Engineer: A loop tryptophan stands out among the aromatic residues of this site. The target is a DUF1877 family protein from Hymenobacter: MGMTCELRQLSPAYAQKLLQEPDEVLLYYDEASEDELPEEAQGESLDLDKAWHGLHYLLTGTAWGGEAPLNSLLLGGEQVGNEEEHDVGYGPARILLPPQVAAFAQALATVSQSEISKRFNPLEMTNFDIYPSVWNREDEELEDWMQDSLVELKGFLQRAVAKKQAVIVAIV

The starting minibinder has 65 residues: QTAAQAYRDLTKALLAAPDDPEIEEALLVASYRYLRAAFGLPFSPESLEKFARRMRRRRRRRREV

This is the structural model for those sequences.
């Protein structure tokens, strides 16, 4: 129910087209239209659901900042259009071009399961208002959720690197 | 009261009354405001209306299982 992060692999040519003609991105995210996604937009997708903010915090140590390339889920890539005309929910979509995808994938590969366990801190995540504010529940599955989401993100990006794809990211 | 404070207060209210649809709706709006502000995005009646329509359509699709 809202506030979800969606990623999709795109050919580099189509990614460049979206950056040059950003009105087309509205077709991805405006389900009021009767259009279908074009074939060049039917790359592999990943739905991180509500995990995106927890992942960002664990990867960067901050709620909304952090350093490249580990901040790439929220802050990386090239903006598709502008805030006024191309806002798809929580700002414009962003495209990681193939070199940026590779940099993010490489940085993620250095972050071990053990390192995430050390960083997982429900009190801090609650104090920083990490969405969706489930962290103060004494639920052992919350860390597993973060670990599993990171594994899925790593695999998705590694496959994108292998296929030399760009990745479009949006919070919707 | 800040957008983050309102969001936090409504999260606590929902925990105390988890089946209350009025609290769920208020939390959805408070979450929207909090996240818009955190992304540095303007809040406007127009953006809120677009968000509300998008959420209603997603609810309808989930019911059509």
């Amino acid at each position: 129910m809202g506030m979800t992060c969606e990623l999709r692999q795109l050919s580099p040519a189509y990614a460049q087209k979206l950056l040059q003609e950003p009105d087309e991105v509205l077709l991805y995210y405006d389900e009021a239209s009767e259009d279908e996604l074009p074939e060049e937009a039917q790359g592999e997708s990943l739905d991180l659901d509500k995990a995106w903010h927890g992942l960002h915090y664990l990867l960067t140590g901050t709620a909304w900042g952090g350093e490249a390339p580990l901040n790439s889920l929220l802050l990386g890539g090239e903006q598709v259009g502008n805030e006024e005309e191309h806002d798809v929910g929580y700002g414009p979509a962003r495209i990681l071009l193939p070199p940026q995808v590779a940099a993010f994938a490489q940085a993620l590969a250095t972050v071990s399961q053990s390192e995430i366990s050390k960083r997982f801190n429900p009190l801090e995540m609650t104090n920083f208002d990490i969405y969706p504010s489930v962290w103060n529940r004494e639920d052992e599955e919350l860390e597993d959720w973060m670990q599993d989401s990171l594994v899925e993100l790593k695999g998705f990006l590694q496959r994108a690197v292998a296929k030399k794809q760009a990745v479009i990211v949006a919070i919707v | 009261q800040t957008a983050a404070q309102a969001y936090r207060d409504l999260t606590k209210a929902l925990l105390a009354a988890p089946d209350d649809p009025e609290i769920e709706e208020a939390l959805l709006v408070a979450s929207y405001r909090y996240l818009r502000a955190a992304f540095g995005l303007p809040f406007s009646p127009e953006s809120l209306e677009k968000f509300a329509r998008r959420m209603r359509r997603r609810r309808r699709r989930r019911r059509e299982v």

How do they meet?

Analyst: Binder helix 2 lies against that tryptophan, target Trp64, and nearby Trp52 and Tyr90, while helices 1 and 3 touch surrounding loops. Every structure is computed, and each edit's effect is inferred from the predicted interface rather than measured.

Engineer: What does p.Arg36Lys do in helix 2?

Analyst: It is predicted to weaken binding greatly. Binder Arg36 forms a salt bridge with target Asp87 and a hydrogen bond to the Gly89 backbone; with lysine, the binder has no reliable placement. The charge is retained, so arginine's reach and broad hydrogen-bonding head probably matter.

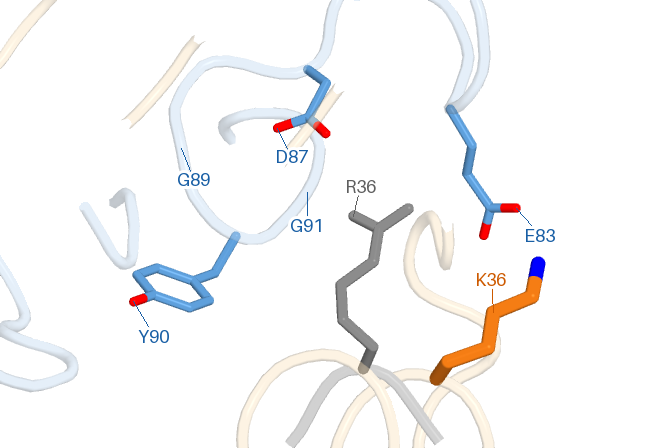
The edit p.Arg36Lys, with the old side chain gray, the new one orange, and target residues including Asp87 and Gly89 blue. Throughout, dashed lines are the polar contacts of just the one model drawn; some don't hold up in repeat predictions, and the text doesn't count them.

Engineer: And p.Gln1Met, at the binder's N-terminus?

Analyst: This design underperforms badly in silico. Gln1 has no lasting target contact, yet the methionine variant's docking is uncertain. The contacts don't explain it.

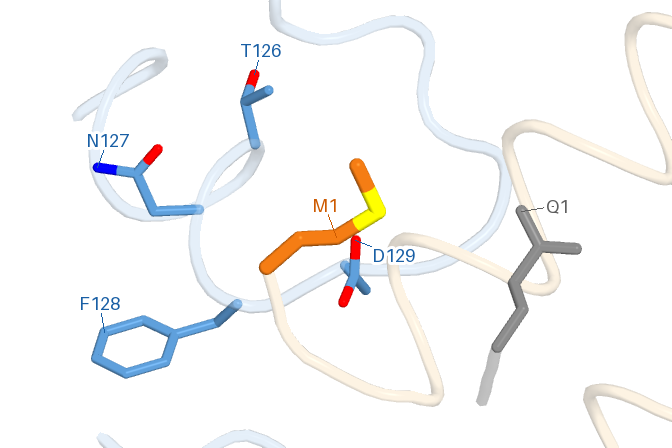
The p.Gln1Met variant laid onto the earlier pose, with target Asn127, Phe128 and Asp129.

Engineer: What about p.Phe39Lys in helix 2?

Analyst: The modelled interface deteriorates sharply. Binder Phe39 nestles among target Trp52, Trp64, Tyr90 and Ile171. Lysine leaves no convincing complex, probably because burying a charge there is costly.

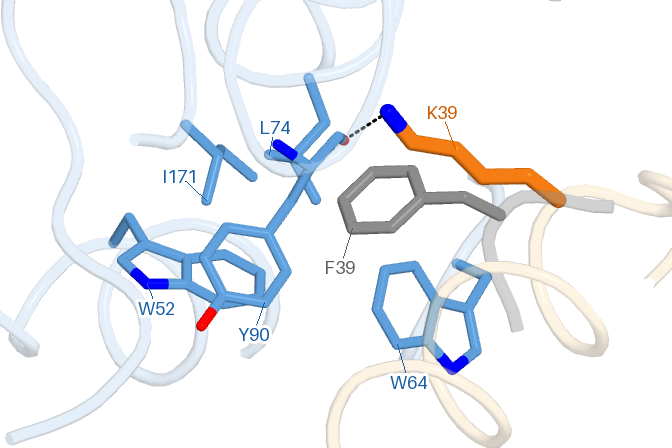
The edit p.Phe39Lys, with target Trp52, Trp64, Tyr90 and Ile171.

Engineer: And p.Phe39Met at the same position?

Analyst: It is predicted to bind more tightly, and becomes the working design. Methionine keeps target Trp52, Trp64 and Tyr90 while losing Ile171. Its flexible, nonpolar chain may fit between the rings more comfortably.

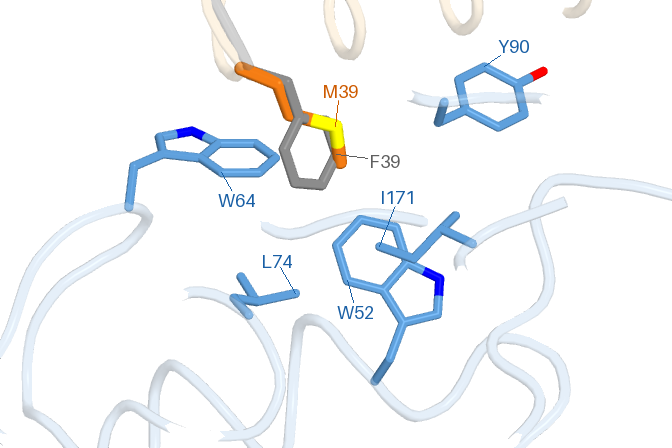
The edit p.Phe39Met, with target Trp52, Trp64, Tyr90 and Ile171.

Engineer: From there, how does p.Met39Leu fare?

Analyst: It is predicted to bind far more weakly. Methionine's contacts with the target's rings give way to an unresolved arrangement. Being hydrophobic seems insufficient: branched leucine may lack the reach or shape that methionine and phenylalanine offer.

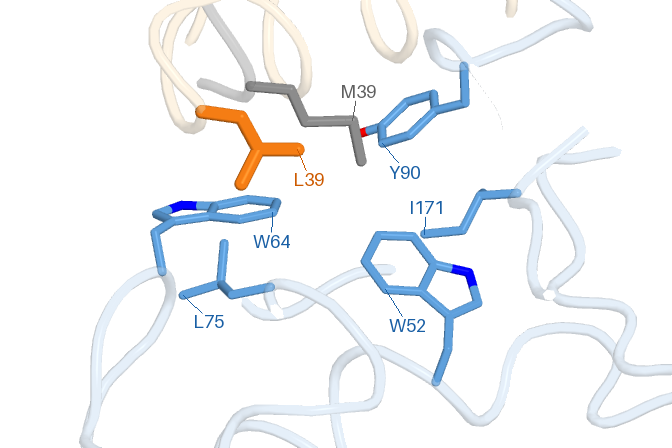
The edit p.Met39Leu, with target Trp52, Trp64 and Tyr90.

Engineer: Suppose p.Ala38Lys in helix 2 comes with p.Arg54Lys in helix 3?

Analyst: Together they are predicted to impair binding severely, leaving the binder's position unclear. Beforehand, Ala38 rests on target Trp64 and Arg54 grazes target Gly89. Lysine might crowd the tryptophan, but neither edit is isolated.

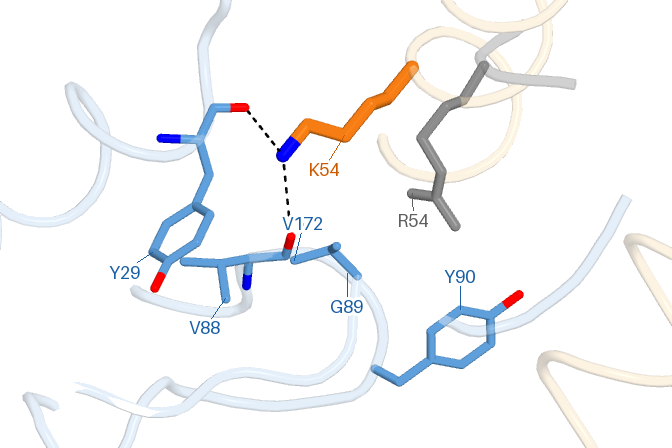
The edit p.Arg54Lys, with target Val88, Gly89 and Tyr90.

Engineer: What of p.Ser31Gly in helix 2 with p.Arg58Ala in helix 3?

Analyst: The pair greatly underperforms the working design in silico, with no dependable docking. Binder Ser31 sits against target Met3, and binder Arg58 brushes target Gly2 and Val172. Both edits trim side chains, and glycine may loosen the helix, so either could be responsible.

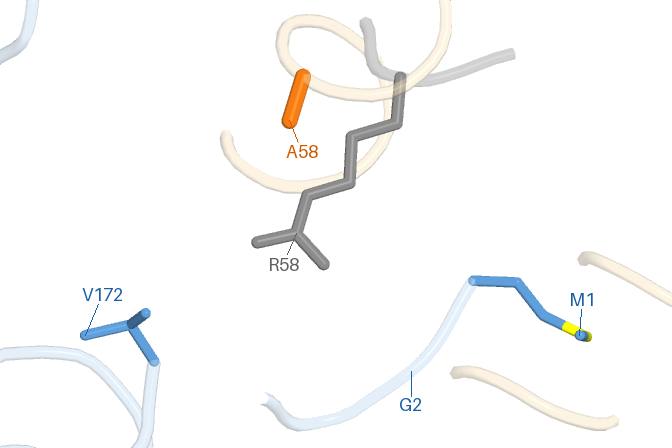
The edit p.Arg58Ala, with target Met1, Gly2 and Val172.

Engineer: What happens with p.Leu35Ala in helix 2?

Analyst: Much weaker binding is predicted. Binder Leu35 fills the space between target Met3, Trp52, Trp64, Tyr90 and Tyr131. Alanine yields no settled complex, presumably because it leaves a hole in the hydrophobic centre.

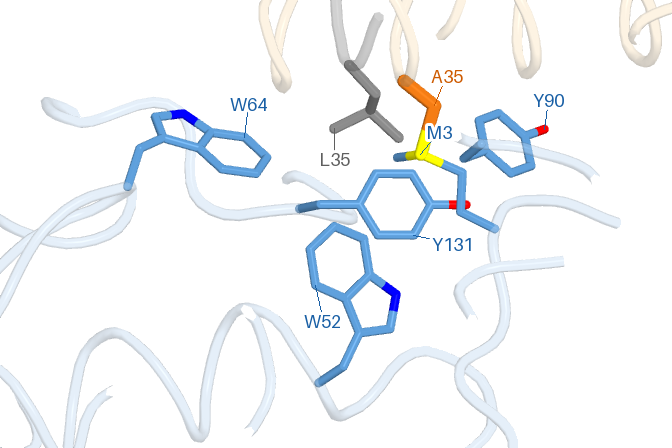
The edit p.Leu35Ala, with target Met3, Trp52, Trp64, Tyr90 and Tyr131.

Engineer: And next door, p.Arg36Tyr?

Analyst: The modelled interface deteriorates severely and loses definition. In the working design, Arg36 pairs with target Asp87, bonds to the Gly89 backbone and leans on Tyr90. Tyrosine could offer packing, but cannot supply the salt bridge.

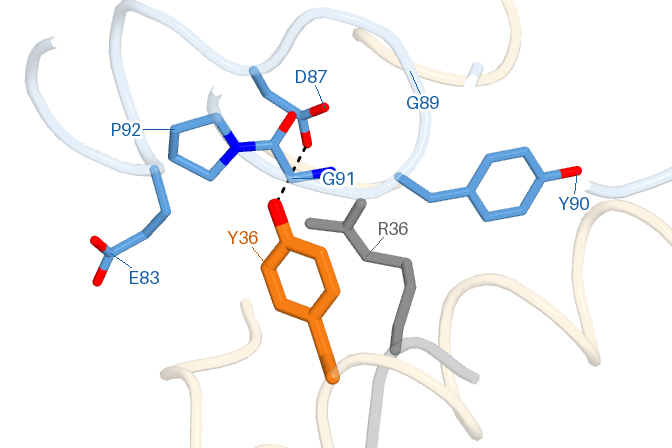
The edit p.Arg36Tyr, with target Asp87, Gly89 and Tyr90.

Engineer: How about p.Pro42Glu, in the loop after helix 2?

Analyst: It is predicted to weaken binding greatly. Binder Pro42 only skims target Glu83, and the variant cannot be placed reliably. Glutamate may repel that acid, or the loop may need proline's stiffness.

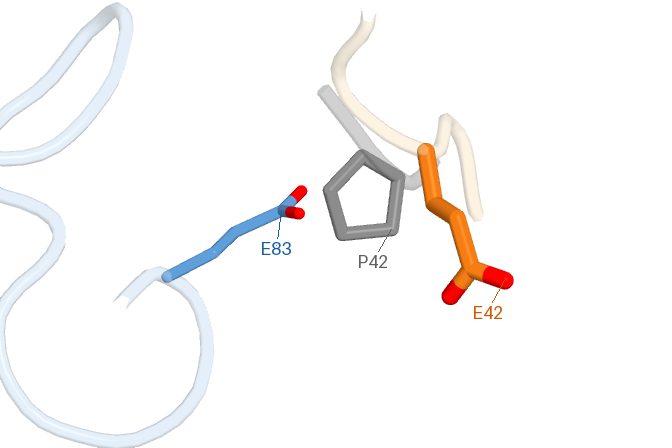
The edit p.Pro42Glu, with target Glu83.

Engineer: What follows from p.Tyr7Trp in helix 1 plus p.Arg61Lys in helix 3?

Analyst: This design is predicted to bind more weakly. Trp7 keeps target Asp129, Tyr131 and Ser133 and adds Pro132, but lacks tyrosine's hydrogen bond to Ser133. Lys61 merely grazes target Ala32, whereas Arg61 forms a salt bridge with target Glu31. Binder Arg57 also loses its bridge to Glu31. These polar losses may outweigh the added packing, though each edit's share is unknown.

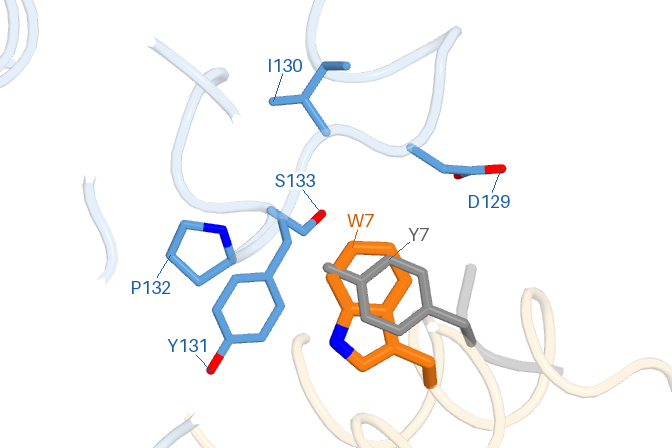
The edit p.Tyr7Trp, with target Asp129, Tyr131, Pro132 and Ser133.

Engineer: And p.Thr11Asp, also in helix 1?

Analyst: It underperforms heavily in silico. Binder Thr11 lies against target Ser133, while aspartate gives no trustworthy arrangement. A charge may be poorly tolerated at this close contact.

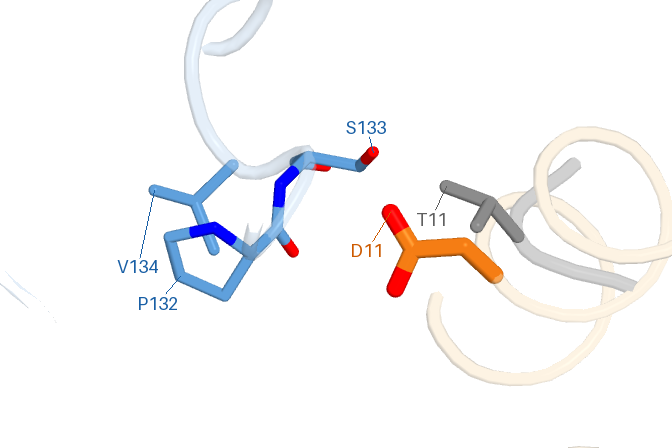
The p.Thr11Asp variant laid onto the earlier pose, with target Pro132, Ser133 and Val134.

Engineer: What does p.Ala38Pro do in helix 2?

Analyst: It is predicted to impair binding severely. Alanine fits against target Trp64, but with proline the docking is uncertain. Proline lacks the backbone hydrogen that a helix uses for bonding, and may distort this stretch.

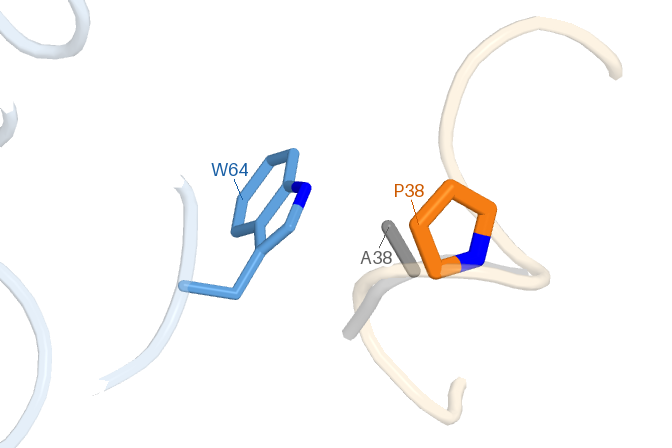
The edit p.Ala38Pro, with target Trp64.

Engineer: How about p.Leu15Phe in helix 1 together with p.Arg36Asp?

Analyst: The design is predicted to bind far more weakly, and no clear complex emerges. Binder Leu15 lightly touches target Asn136 and Arg137. Aspartate at 36 would face target Asp87 with a like charge instead of a salt bridge. That fits the other Arg36 edits, although phenylalanine may contribute.

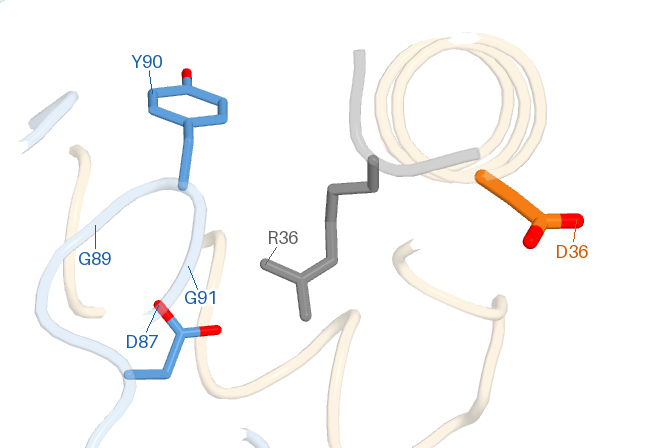
The edit p.Arg36Asp, with target Asp87, Gly89 and Tyr90.

Engineer: And p.Ser31Asp on its own?

Analyst: The modelled interface deteriorates greatly. Serine touches target Met3, whereas aspartate leaves the binder without a definite position. A larger, charged group probably suits that nonpolar neighbour poorly.

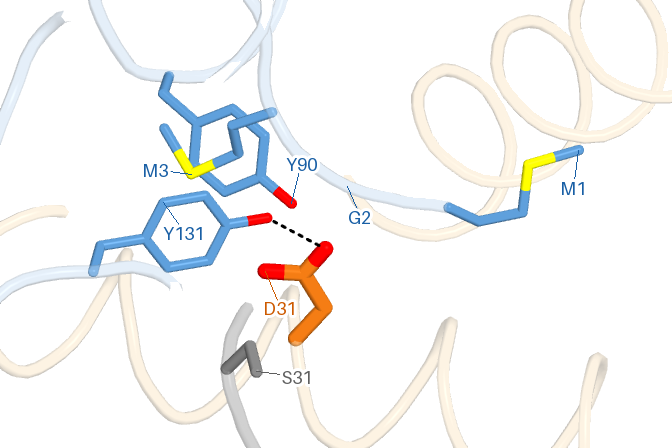
The edit p.Ser31Asp, with target Met3, Tyr90 and Tyr131.

Engineer: What about p.Arg8Trp in helix 1 with p.Met39Ala?

Analyst: In silico, this underperforms by a wide margin, with no credible docking. The edits remove both Arg8's salt bridge to target Asp129 and Met39's reach toward target Trp52, Trp64 and Tyr90. Either loss could matter.

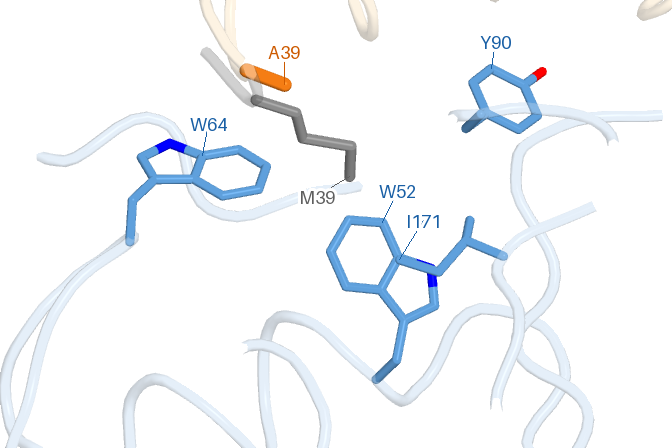
The edit p.Met39Ala, with target Trp52, Trp64 and Tyr90.

Engineer: And p.Leu35Phe in helix 2 with p.Lys50Arg in helix 3?

Analyst: The pair is predicted to strengthen binding, and both join Met39 in the working design. Phe35 keeps target Met3, Trp52, Trp64 and Tyr90, trading Tyr131 for Ile171. Arg50 rests against target Glu84, where lysine only brushes Asp87.

Elsewhere, binder Met39 trades target Trp52 for Leu75, binder Pro42 settles on target Glu83, and binder Arg54 gains a salt bridge to target Asp30. Binder Ser31 loses target Met3, and binder Arg36 its bond to target Gly89. A ring may fill the aromatic pocket better, but neither edit can take the credit alone.

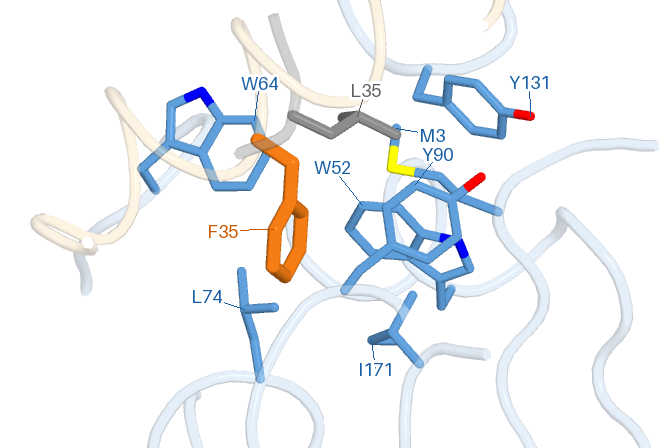
The edit p.Leu35Phe, with target Met3, Trp52, Trp64, Tyr90 and Ile171.

Engineer: What does p.Ser44Thr do, in the loop between helices 2 and 3?

Analyst: It is predicted to improve binding greatly, and is carried forward. Neither residue makes sustained contact with the target. However, binder Arg36 gains a hydrogen bond to the target's Tyr90 backbone, and binder Arg50 now lies against target Asp87. Branched threonine may steady the loop and position both helices, though no direct contact explains the gain.

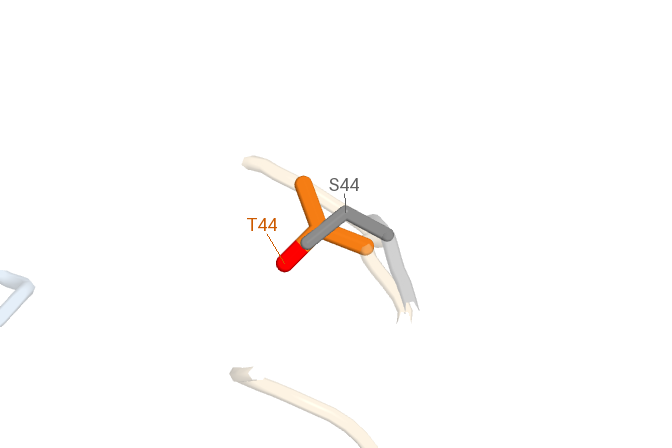
The edit p.Ser44Thr, with no target residue near enough to be drawn.

Engineer: Which design comes out best overall?

Analyst: The one carrying p.Leu35Phe, p.Phe39Met, p.Ser44Thr and p.Lys50Arg. Its interface is confidently modelled, and it is predicted to bind far more tightly than the start. Its sequence is: QTAAQAYRDLTKALLAAPDDPEIEEALLVASYRYFRAAMGLPFTPESLERFARRMRRRRRRRREV

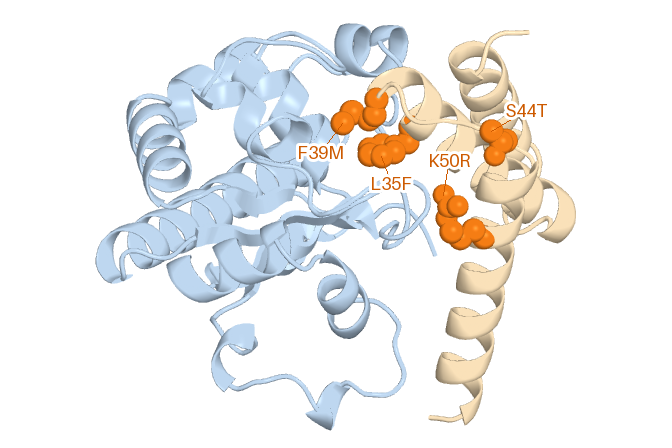
The whole final complex, with the target pale blue, the binder pale orange, and side chains that differ from the start as orange spheres.

Engineer: So what does this target want from a binder?

Analyst: The predictions favor a closely fitted nonpolar centre on helix 2. Phe35 sits among target Trp52, Trp64 and Tyr90, small Ala38 rests on Trp64, and flexible Met39 reaches target Leu74 and Leu75.

Around that centre, they favor arginines facing acids: binder Arg36 and Arg50 at target Glu83 and Asp87, and binder Arg8 at target Asp129. Binder Tyr7 hydrogen-bonds to target Ser133, and binder Tyr34 to target Trp64 and the Phe128 and Asp129 backbone. Threonine at binder position 44 appears to help indirectly.

On the binder, the predictions argue against replacing Arg36, even with lysine, shrinking 35 to alanine, or placing lysine or leucine at 39, proline at 38, or acids at 11, 31 or 42.